# Shaping a minibinder against an Asp23/Gls24 family protein

Our target comes from an Asp23/Gls24 family envelope stress response protein of Actinomadura: MTTGPPATGPPTTGPATTGPATTGRTAGGRGGTMSERVGLAERIAAAVTALPDVAGLTAGPHGRVVTYRVGDPYAGVAVREREIEVGVVARLGRALAETAEAVREAALPLAGGLPVNVLIADVTGAG

Our starting point is this 64-residue minibinder: MYEVEVEDEKGRVFSLASNSKKTIEKLLKRFVLDMIASGKQYPPRSLNGAIEFEVEGKKYTIPN

The predicted pose of the binder on its target:
Amino acid sequence: MTTGPPATGPPTTGPATTGPATTGRTAGGRGGTMSERVGLAERIAAAVTALPDVAGLTAGPHGRVVTYRVGDPYAGVAVREREIEVGVVARLGRALAETAEAVREAALPLAGGLPVNVLIADVTGAG
Amino acid sequence: MYEVEVEDEKGRVFSLASNSKKTIEKLLKRFVLDMIASGKQYPPRSLNGAIEFEVEGKKYTIPN
Repeated sequence: MTTGPPATGPPTTGPATTGPATTGRTAGGRGGTMSERVGLAERIAAAVTALPDVAGLTAGPHGRVVTYRVGDPYAGVAVREREIEVGVVARLGRALAETAEAVREAALPLAGGLPVNVLIADVTGAG
Repeated sequence: MYEVEVEDEKGRVFSLASNSKKTIEKLLKRFVLDMIASGKQYPPRSLNGAIEFEVEGKKYTIPN
């Protein structure tokens, strides 16, 4: 894993950074049930990372805010049977509750009626 | 690992979580400062008991 490429890779520091695979790549979701969950996670991630209050996505300290797939898990959005969880690093400057609400509001239209729970694992910014 | 569910003055609920005591303290401090700015002085609470706090007079305590 040490190819040190600045591109994505499982052992990157700063898990909040998704590197090269971010926004603009979300394809409409079809395919099998696993593909459908991954597609949804990608769309939610795109909406969330577009928020100015969000510095990045994170699988959380327990590593469980992920969507599993064949290969590497998709980090930062967990699409579960009864809920969606989104893990983020908040950008300093705004109340944490406002950032969490913005994340929830960005994800809910995509959530298909599932509740969205937000986890903030760090706050960073000009400080 | 530290994880705390918090609720702001408008009833909005979300979680703060980290493997680092330093980071969870930073997050909780930020949340308390947000509450003070909104005119409320709520100590954060988890279902597992009080997470003491304070802030500029320091104190803190931790975690569920």

The site on the target has a strand that includes Val118, Leu119 and Ile120, followed by a loop carrying Ala121, Asp122 and Val123. A nearby helix offers nonpolar Leu96, Ala97 and Ala100, then charged Glu101, Arg104 and Glu105. Another loop presents Pro61, His62 and Arg64.

The binder pairs its second strand with the target's strand, through backbone hydrogen bonds from Ser15 and Ala17, and rests its first helix alongside. Every structure and binding effect here is predicted by computer, not measured at the bench. We compare each variant with the baseline, the best design so far.

## R12F+L27K

In the presence of R12F+L27K, predicted binding appears greatly diminished. In the baseline, the binder's Arg12 lies against the target's Glu101, and Leu27, on the first helix, rests on target residues Ala121, Asp122 and Val123. The variant cannot be placed reliably, so we have no new contacts to read. Burying a charged lysine in place of leucine could be costly, but the phenylalanine may share the blame.

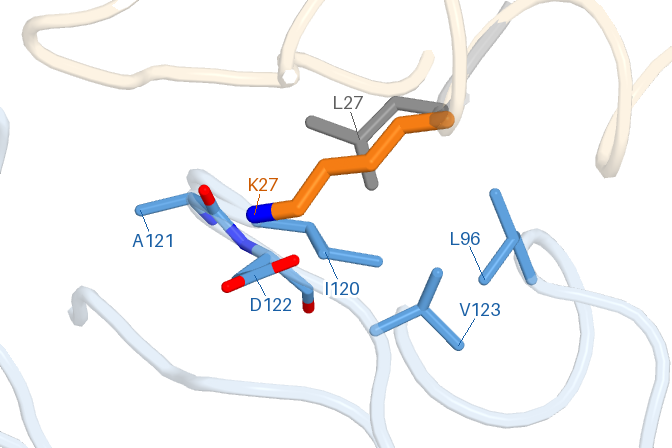
L27K laid onto the earlier pose near the target's Ile120, Ala121, Asp122 and Val123, with the old side chain gray, the new one orange and target residues blue. In every panel, a dashed line is a polar contact in that particular model; some don't hold up in repeat predictions, and the text doesn't count them.

## R12Q+N19D

With R12Q+N19D, the binder's predicted hold on the target tightens. In the loop after the second strand, Asn19 touched the target's Pro61 and hydrogen-bonded to its backbone. Asp19 still touches Pro61, but now also meets His62, bonding to both its backbone and its side chain. A carboxylate is a good acceptor for such bonds.

Gln12, meanwhile, lies against the target's Arg104 instead of Glu101. The binder's Glu3 gains a salt bridge to Arg64, and its Leu16 and Leu27 reach Ile120. We carry both changes forward.

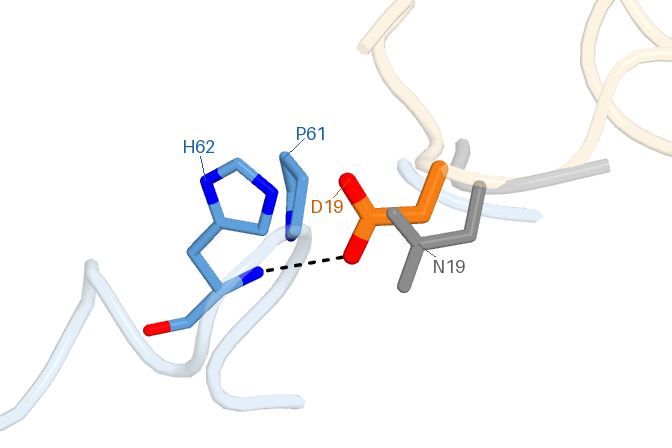
N19D beside the target's Pro61 and His62.

## F14M+T23Y

F14M+T23Y, applied to this baseline, yields a much looser predicted binder. The binder's Phe14 spans the target's helix and strand, touching Leu96, Ala97, Ala100, Val118 and Ile120. Methionine keeps only the helix contacts, which suggests that a slim chain fills this space less well than a ring. On the binder's helix, Tyr23 loses the contact Thr23 made with the target's Asp122, and Asp19 also lets go of His62.

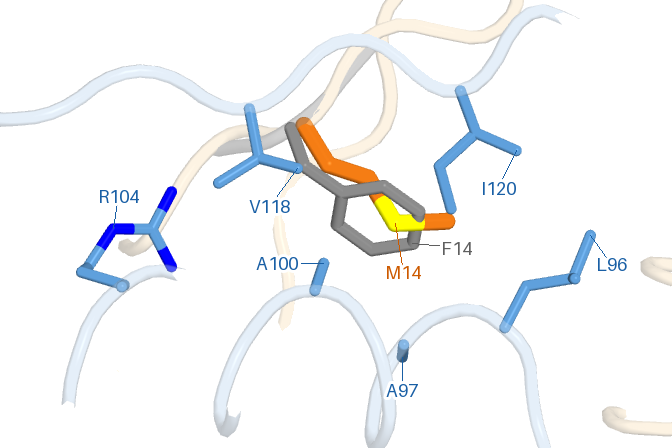
F14M among the target's Leu96, Ala97, Ala100, Val118 and Ile120.

## E3G+S18L

For E3G+S18L, the computed effect on binding is strongly unfavorable. Glycine removes the first-strand side chain that formed a salt bridge with the target's Arg64, and may make that strand floppier. Ser18 only grazed the target's Pro61 and Ala121, and the larger leucine finds no lasting contact. The binder's Ala17 picks up Ala121, but Asp19 again loses His62.

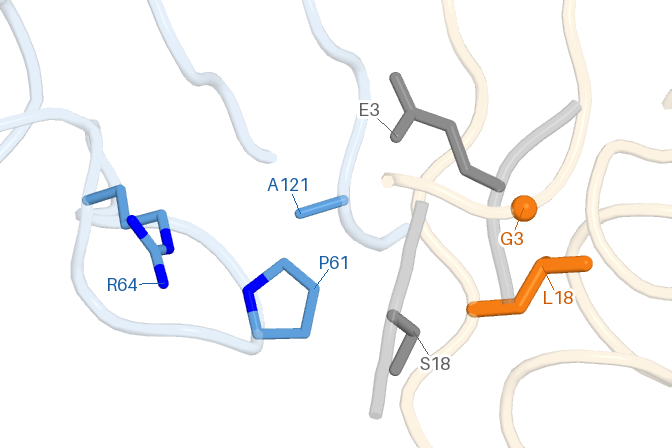
E3G and S18L near the target's Pro61, Arg64 and Ala121.

## A17G+L27M

In the presence of A17G+L27M, modelled binding appears diminished. The binder's Gly17 keeps the backbone pairing with the target's Ile120, but without alanine's methyl group it no longer touches Pro61 or Leu119. Met27 reaches the same target residues as leucine did. The missing methyl, along with the loss of Asp19's bonds to His62, seems the likelier explanation.

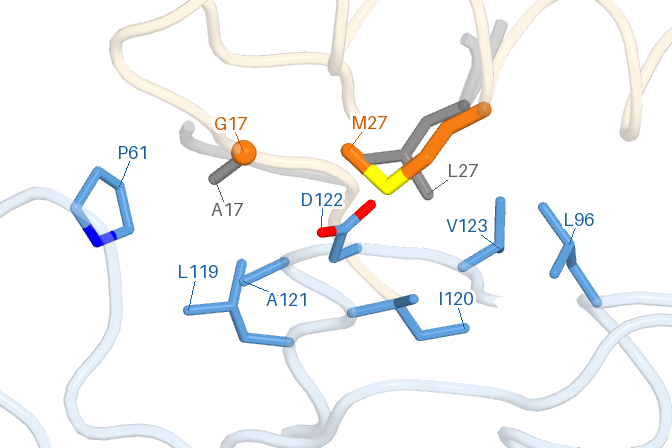
A17G and L27M with the target's Pro61 and its stretch from Leu119 to Val123.

## E25K+A50P

With E25K+A50P, the predicted grip on the target tightens. Neither binder position, 25 in the first helix or 50 in a loop, makes sustained contact with the target before or after, and Asp19 even loses its packing against His62. So the contacts do not explain the gain. Proline may stiffen its loop, or the charge reversal may help, but we are speculating. Both changes join the baseline.

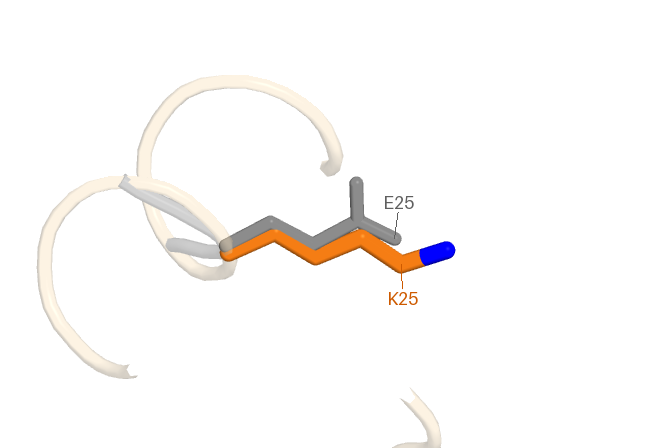
E25K, with the old binder laid onto the new pose and no target residue near enough to draw.

## Q12R+P44M

Q12R+P44M yields a binder predicted to be tighter. Gln12 touched and hydrogen-bonded to the target's Arg104. The restored arginine still lies along Arg104, bringing like charges together, but it also forms a salt bridge with Glu105, which may offset the repulsion.

Position 44, in the binder's third strand, has no stable target contact as either residue. Elsewhere, the binder's Phe31 settles onto the target's Leu96 and Ala97, while Phe14 gives up Leu96. We keep both changes, without knowing which earns the gain.

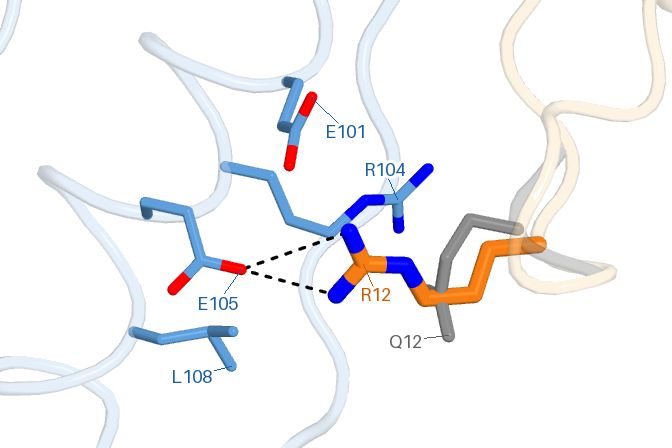
Q12R beside the target's Glu101, Arg104 and Glu105.

## L16Y+L27Y

The predicted effect of L16Y+L27Y is sharply unfavorable. Both binder leucines touch the target's Ile120, and Leu27 also covers Ala121 through Val123. With the tyrosines, no dependable binding arrangement emerges. Two larger rings with polar tips may simply crowd the place where the binder's strand and helix meet the target.

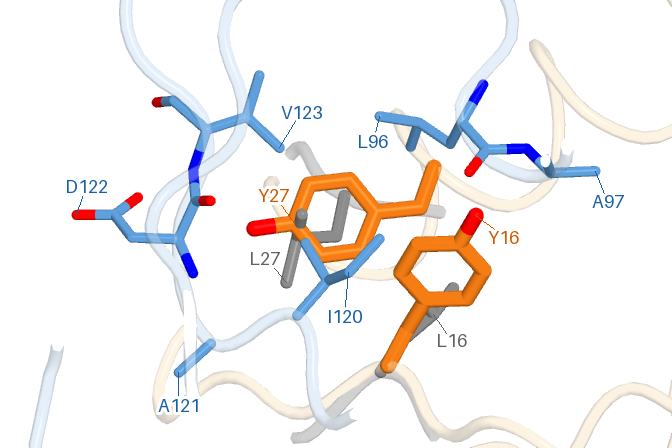
L16Y and L27Y near the target's Leu96 and its stretch from Ile120 to Val123.

## F14Y+Y42V

In the presence of F14Y+Y42V, computed binding appears much weaker. The binder's Tyr14 keeps the phenylalanine's contacts and adds a hydrogen bond to the backbone of the target's Ala97. But Tyr42, in a binder loop, also rested on Ala97; valine does not reach it, and Phe31 loses it too. Perhaps the new bond cannot repay both that lost packing and the burial of a hydroxyl.

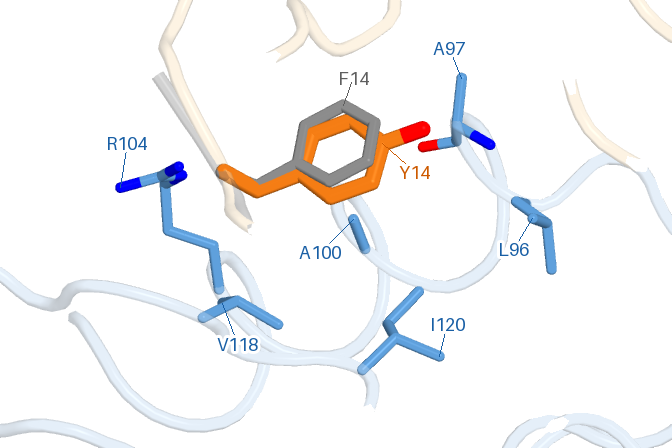
F14Y among the target's Ala97, Ala100, Val118 and Ile120.

## S15A+F31L

With S15A+F31L, the predicted hold is essentially unchanged. Like serine, the binder's Ala15 pairs with the target's Val118 and Ile120 and touches Leu119. Those hydrogen bonds belong to the backbone, so the hydroxyl looks dispensable. Leu31 keeps the target's Leu96 but loses Ala97, and Arg12's bridge to Glu105 disappears, at little apparent net cost. The baseline stays as it is.

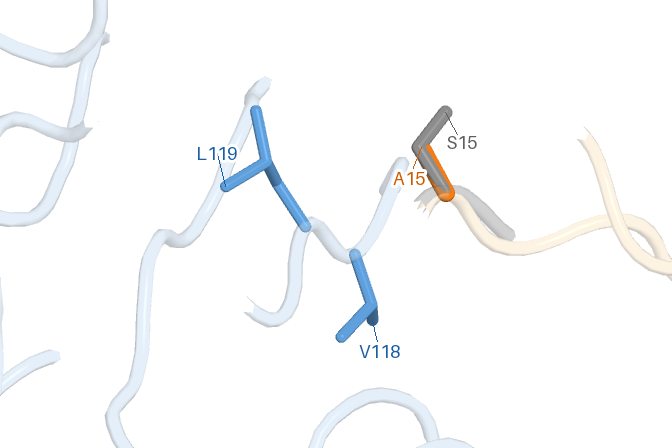
S15A beside the target's Val118 and Leu119.

## A17F+D19L

Applied here, A17F+D19L yields a looser predicted binder. The binder's Phe17 retains alanine's contacts and extends to the target's Arg64. Leu19 lies against the target's Pro61 and His62, but a hydrocarbon side chain cannot make aspartate's hydrogen bonds. The added nonpolar contact apparently fails to replace them, though the ring may carry a cost of its own.

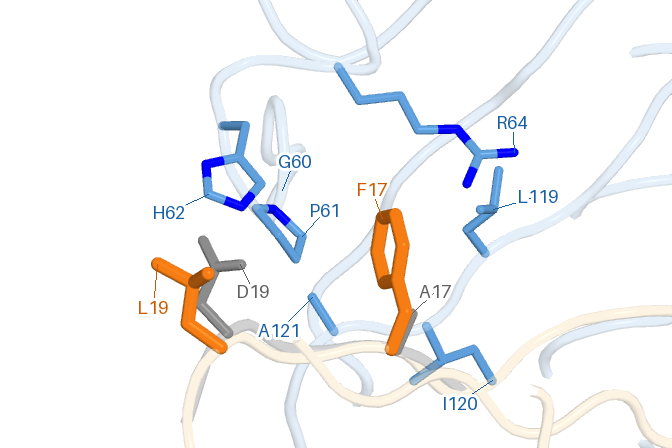
A17F and D19L near the target's Pro61, His62, Arg64 and Leu119.

## F14I+L27W

For F14I+L27W, the modelled effect is heavily unfavorable. The binder's Ile14 no longer reaches the target's Val118, while Trp27 gains Leu96 and loses Val123. New hydrogen bonds form from Ala17 and Ser18 to the backbone of the target's Asp122. Yet the binder's Met1 leaves His62, and the salt bridges from Glu3 and Arg12 both break. Reshaping these central side chains seems to shift the whole fit.

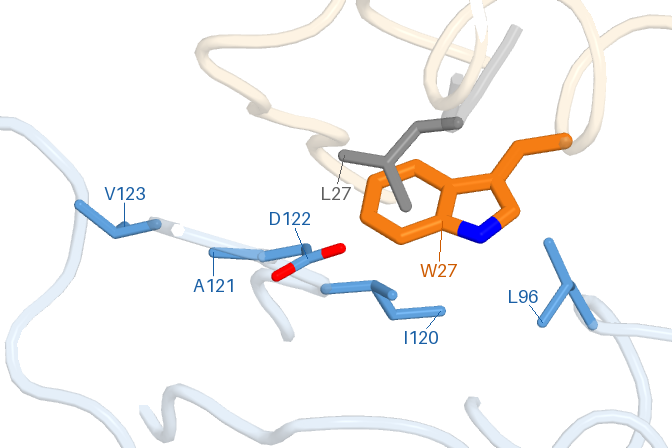
L27W among the target's Leu96, Ile120, Ala121, Asp122 and Val123.

## A17F+T23H

In the presence of A17F+T23H, predicted binding falls steeply. Locally, little looks amiss: Phe17 keeps alanine's contacts, and His23 adds a hydrogen bond to the target's Asp122, which threonine only touched. However, the binder's Asp19 loses its bonds to His62, and Lys26 stops packing against Val123. The extra bulk may nudge these neighbors off their target partners.

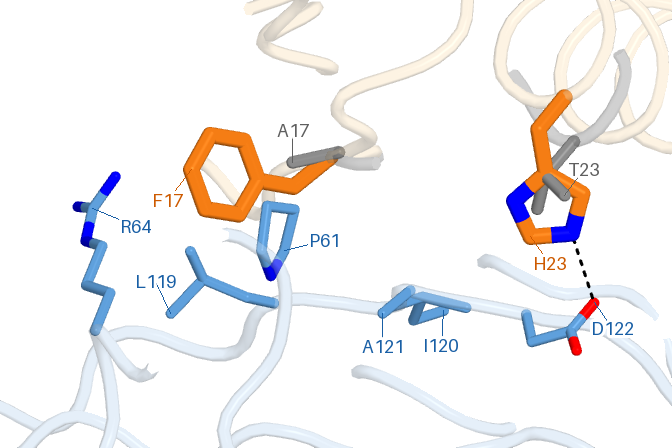
A17F and T23H near the target's Pro61, Leu119, Ile120 and Asp122.

## D19N+M35Q

With D19N+M35Q, the computed hold loosens. The binder's Asn19 returns to bonding with the backbone of the target's Pro61, giving up His62. The salt bridges to Arg64 and Glu105 go too, as does Leu27's contact with Ile120. Helix position 35 has no persistent target contact either way. This partly mirrors what we saw when aspartate came in, and supports a preference for it, though Gln35 could act indirectly.

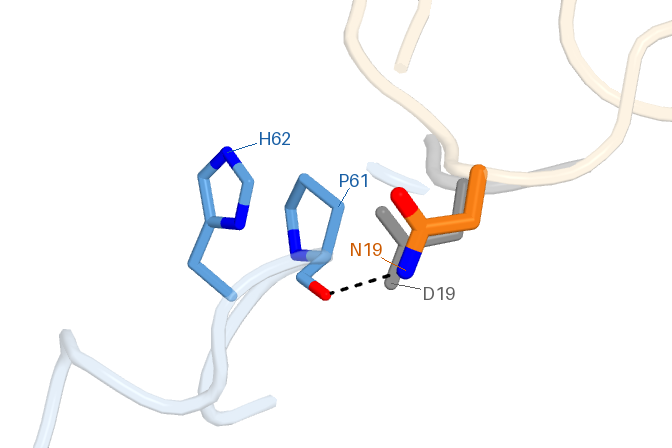
D19N beside the target's Pro61 and His62.

## M1Q+L27Y

M1Q+L27Y yields a binder predicted to be far looser. At the binder's N-terminus, glutamine keeps methionine's contact with the target's His62 but loses Pro61. Tyr27 hydrogen-bonds to the target's Asp122 and the backbone of Val123, yet abandons Ile120 and Ala121. The links from Arg12 to Glu105 and from Asp19 to His62 also vanish. Polar bonds here seem a poor exchange for leucine's nonpolar fit.

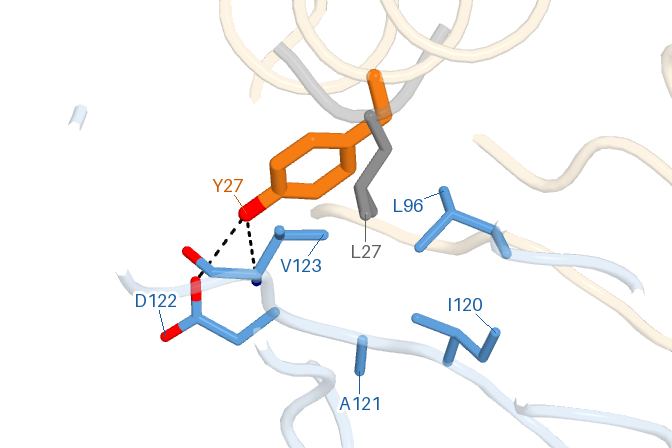
L27Y near the target's Ile120, Ala121, Asp122 and Val123.

## R12N+F31L

The predicted effect of R12N+F31L is roughly neutral. The binder's Asn12 still touches the target's Arg104, shedding both the repulsion and the salt bridge to Glu105, which may about cancel. Leu31 again keeps only Leu96. The binder's Lys10 and Asp8 approach the target's Glu101, bringing an opposite and a like charge, and Asp19 regains its packing on His62. We keep the baseline.

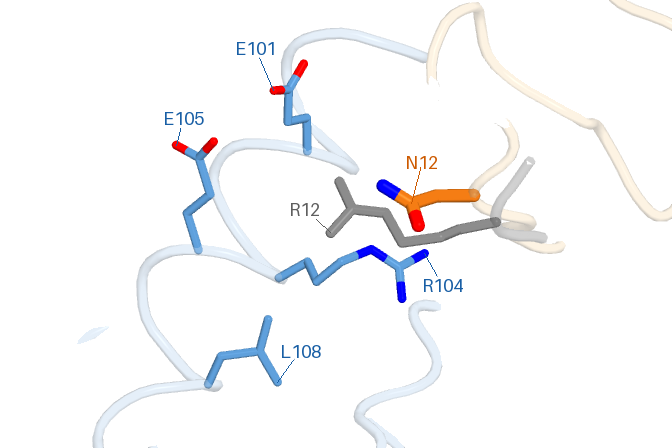
R12N beside the target's Glu101, Arg104 and Glu105.

## The resulting design

The best design overall carries N19D+E25K+P44M+A50P, with position 12 back at its original arginine. It is predicted to bind far better than the start, through a confidently modelled interface.

Here is its sequence: MYEVEVEDEKGRVFSLASDSKKTIKKLLKRFVLDMIASGKQYPMRSLNGPIEFEVEGKKYTIPN

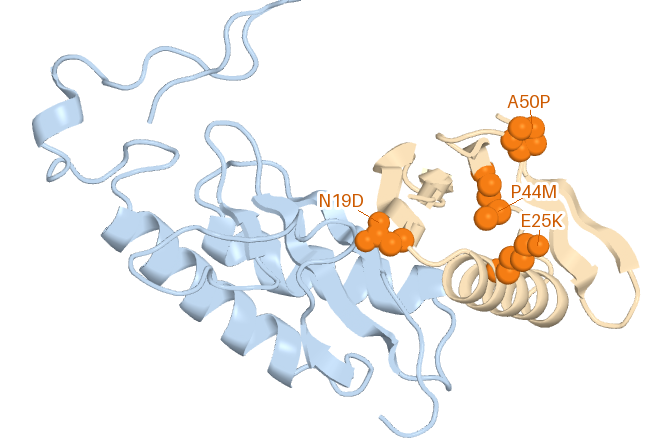
The final complex, with the target pale blue, the binder pale orange and side chains that differ from the start as orange spheres.

## What this target wants from a binder

Because the changes all came in pairs, our lessons about single positions are inferences. The predictions favor a binder strand paired with the target's Val118 and Ile120, with serine or alanine at position 15 and alanine, rather than glycine or phenylalanine, at 17. Around it they favor a nonpolar center: Phe14 between the target's helix and strand, Leu16 on Ile120, and Leu27 across Ile120 to Val123. Tyr42 covers the target's Ala97, and position 31 can meet Leu96 with phenylalanine or leucine.

At the rim, the predictions favor Asp19 for the target's His62, Glu3 for Arg64, Met1 on Pro61, and a compact Thr23 against Asp122. The binder's Lys26 pairs with Asp122, Lys10 with Glu101, and Arg30 and Asp34 lie by Leu96, although none of these is varied here. Position 12 accepts arginine or asparagine.

The predictions argue against replacing Phe14, putting a charge or an aromatic ring at 27, or putting a ring at 23. Above all, they disfavor gaining one local hydrogen bond at the expense of the surrounding fit.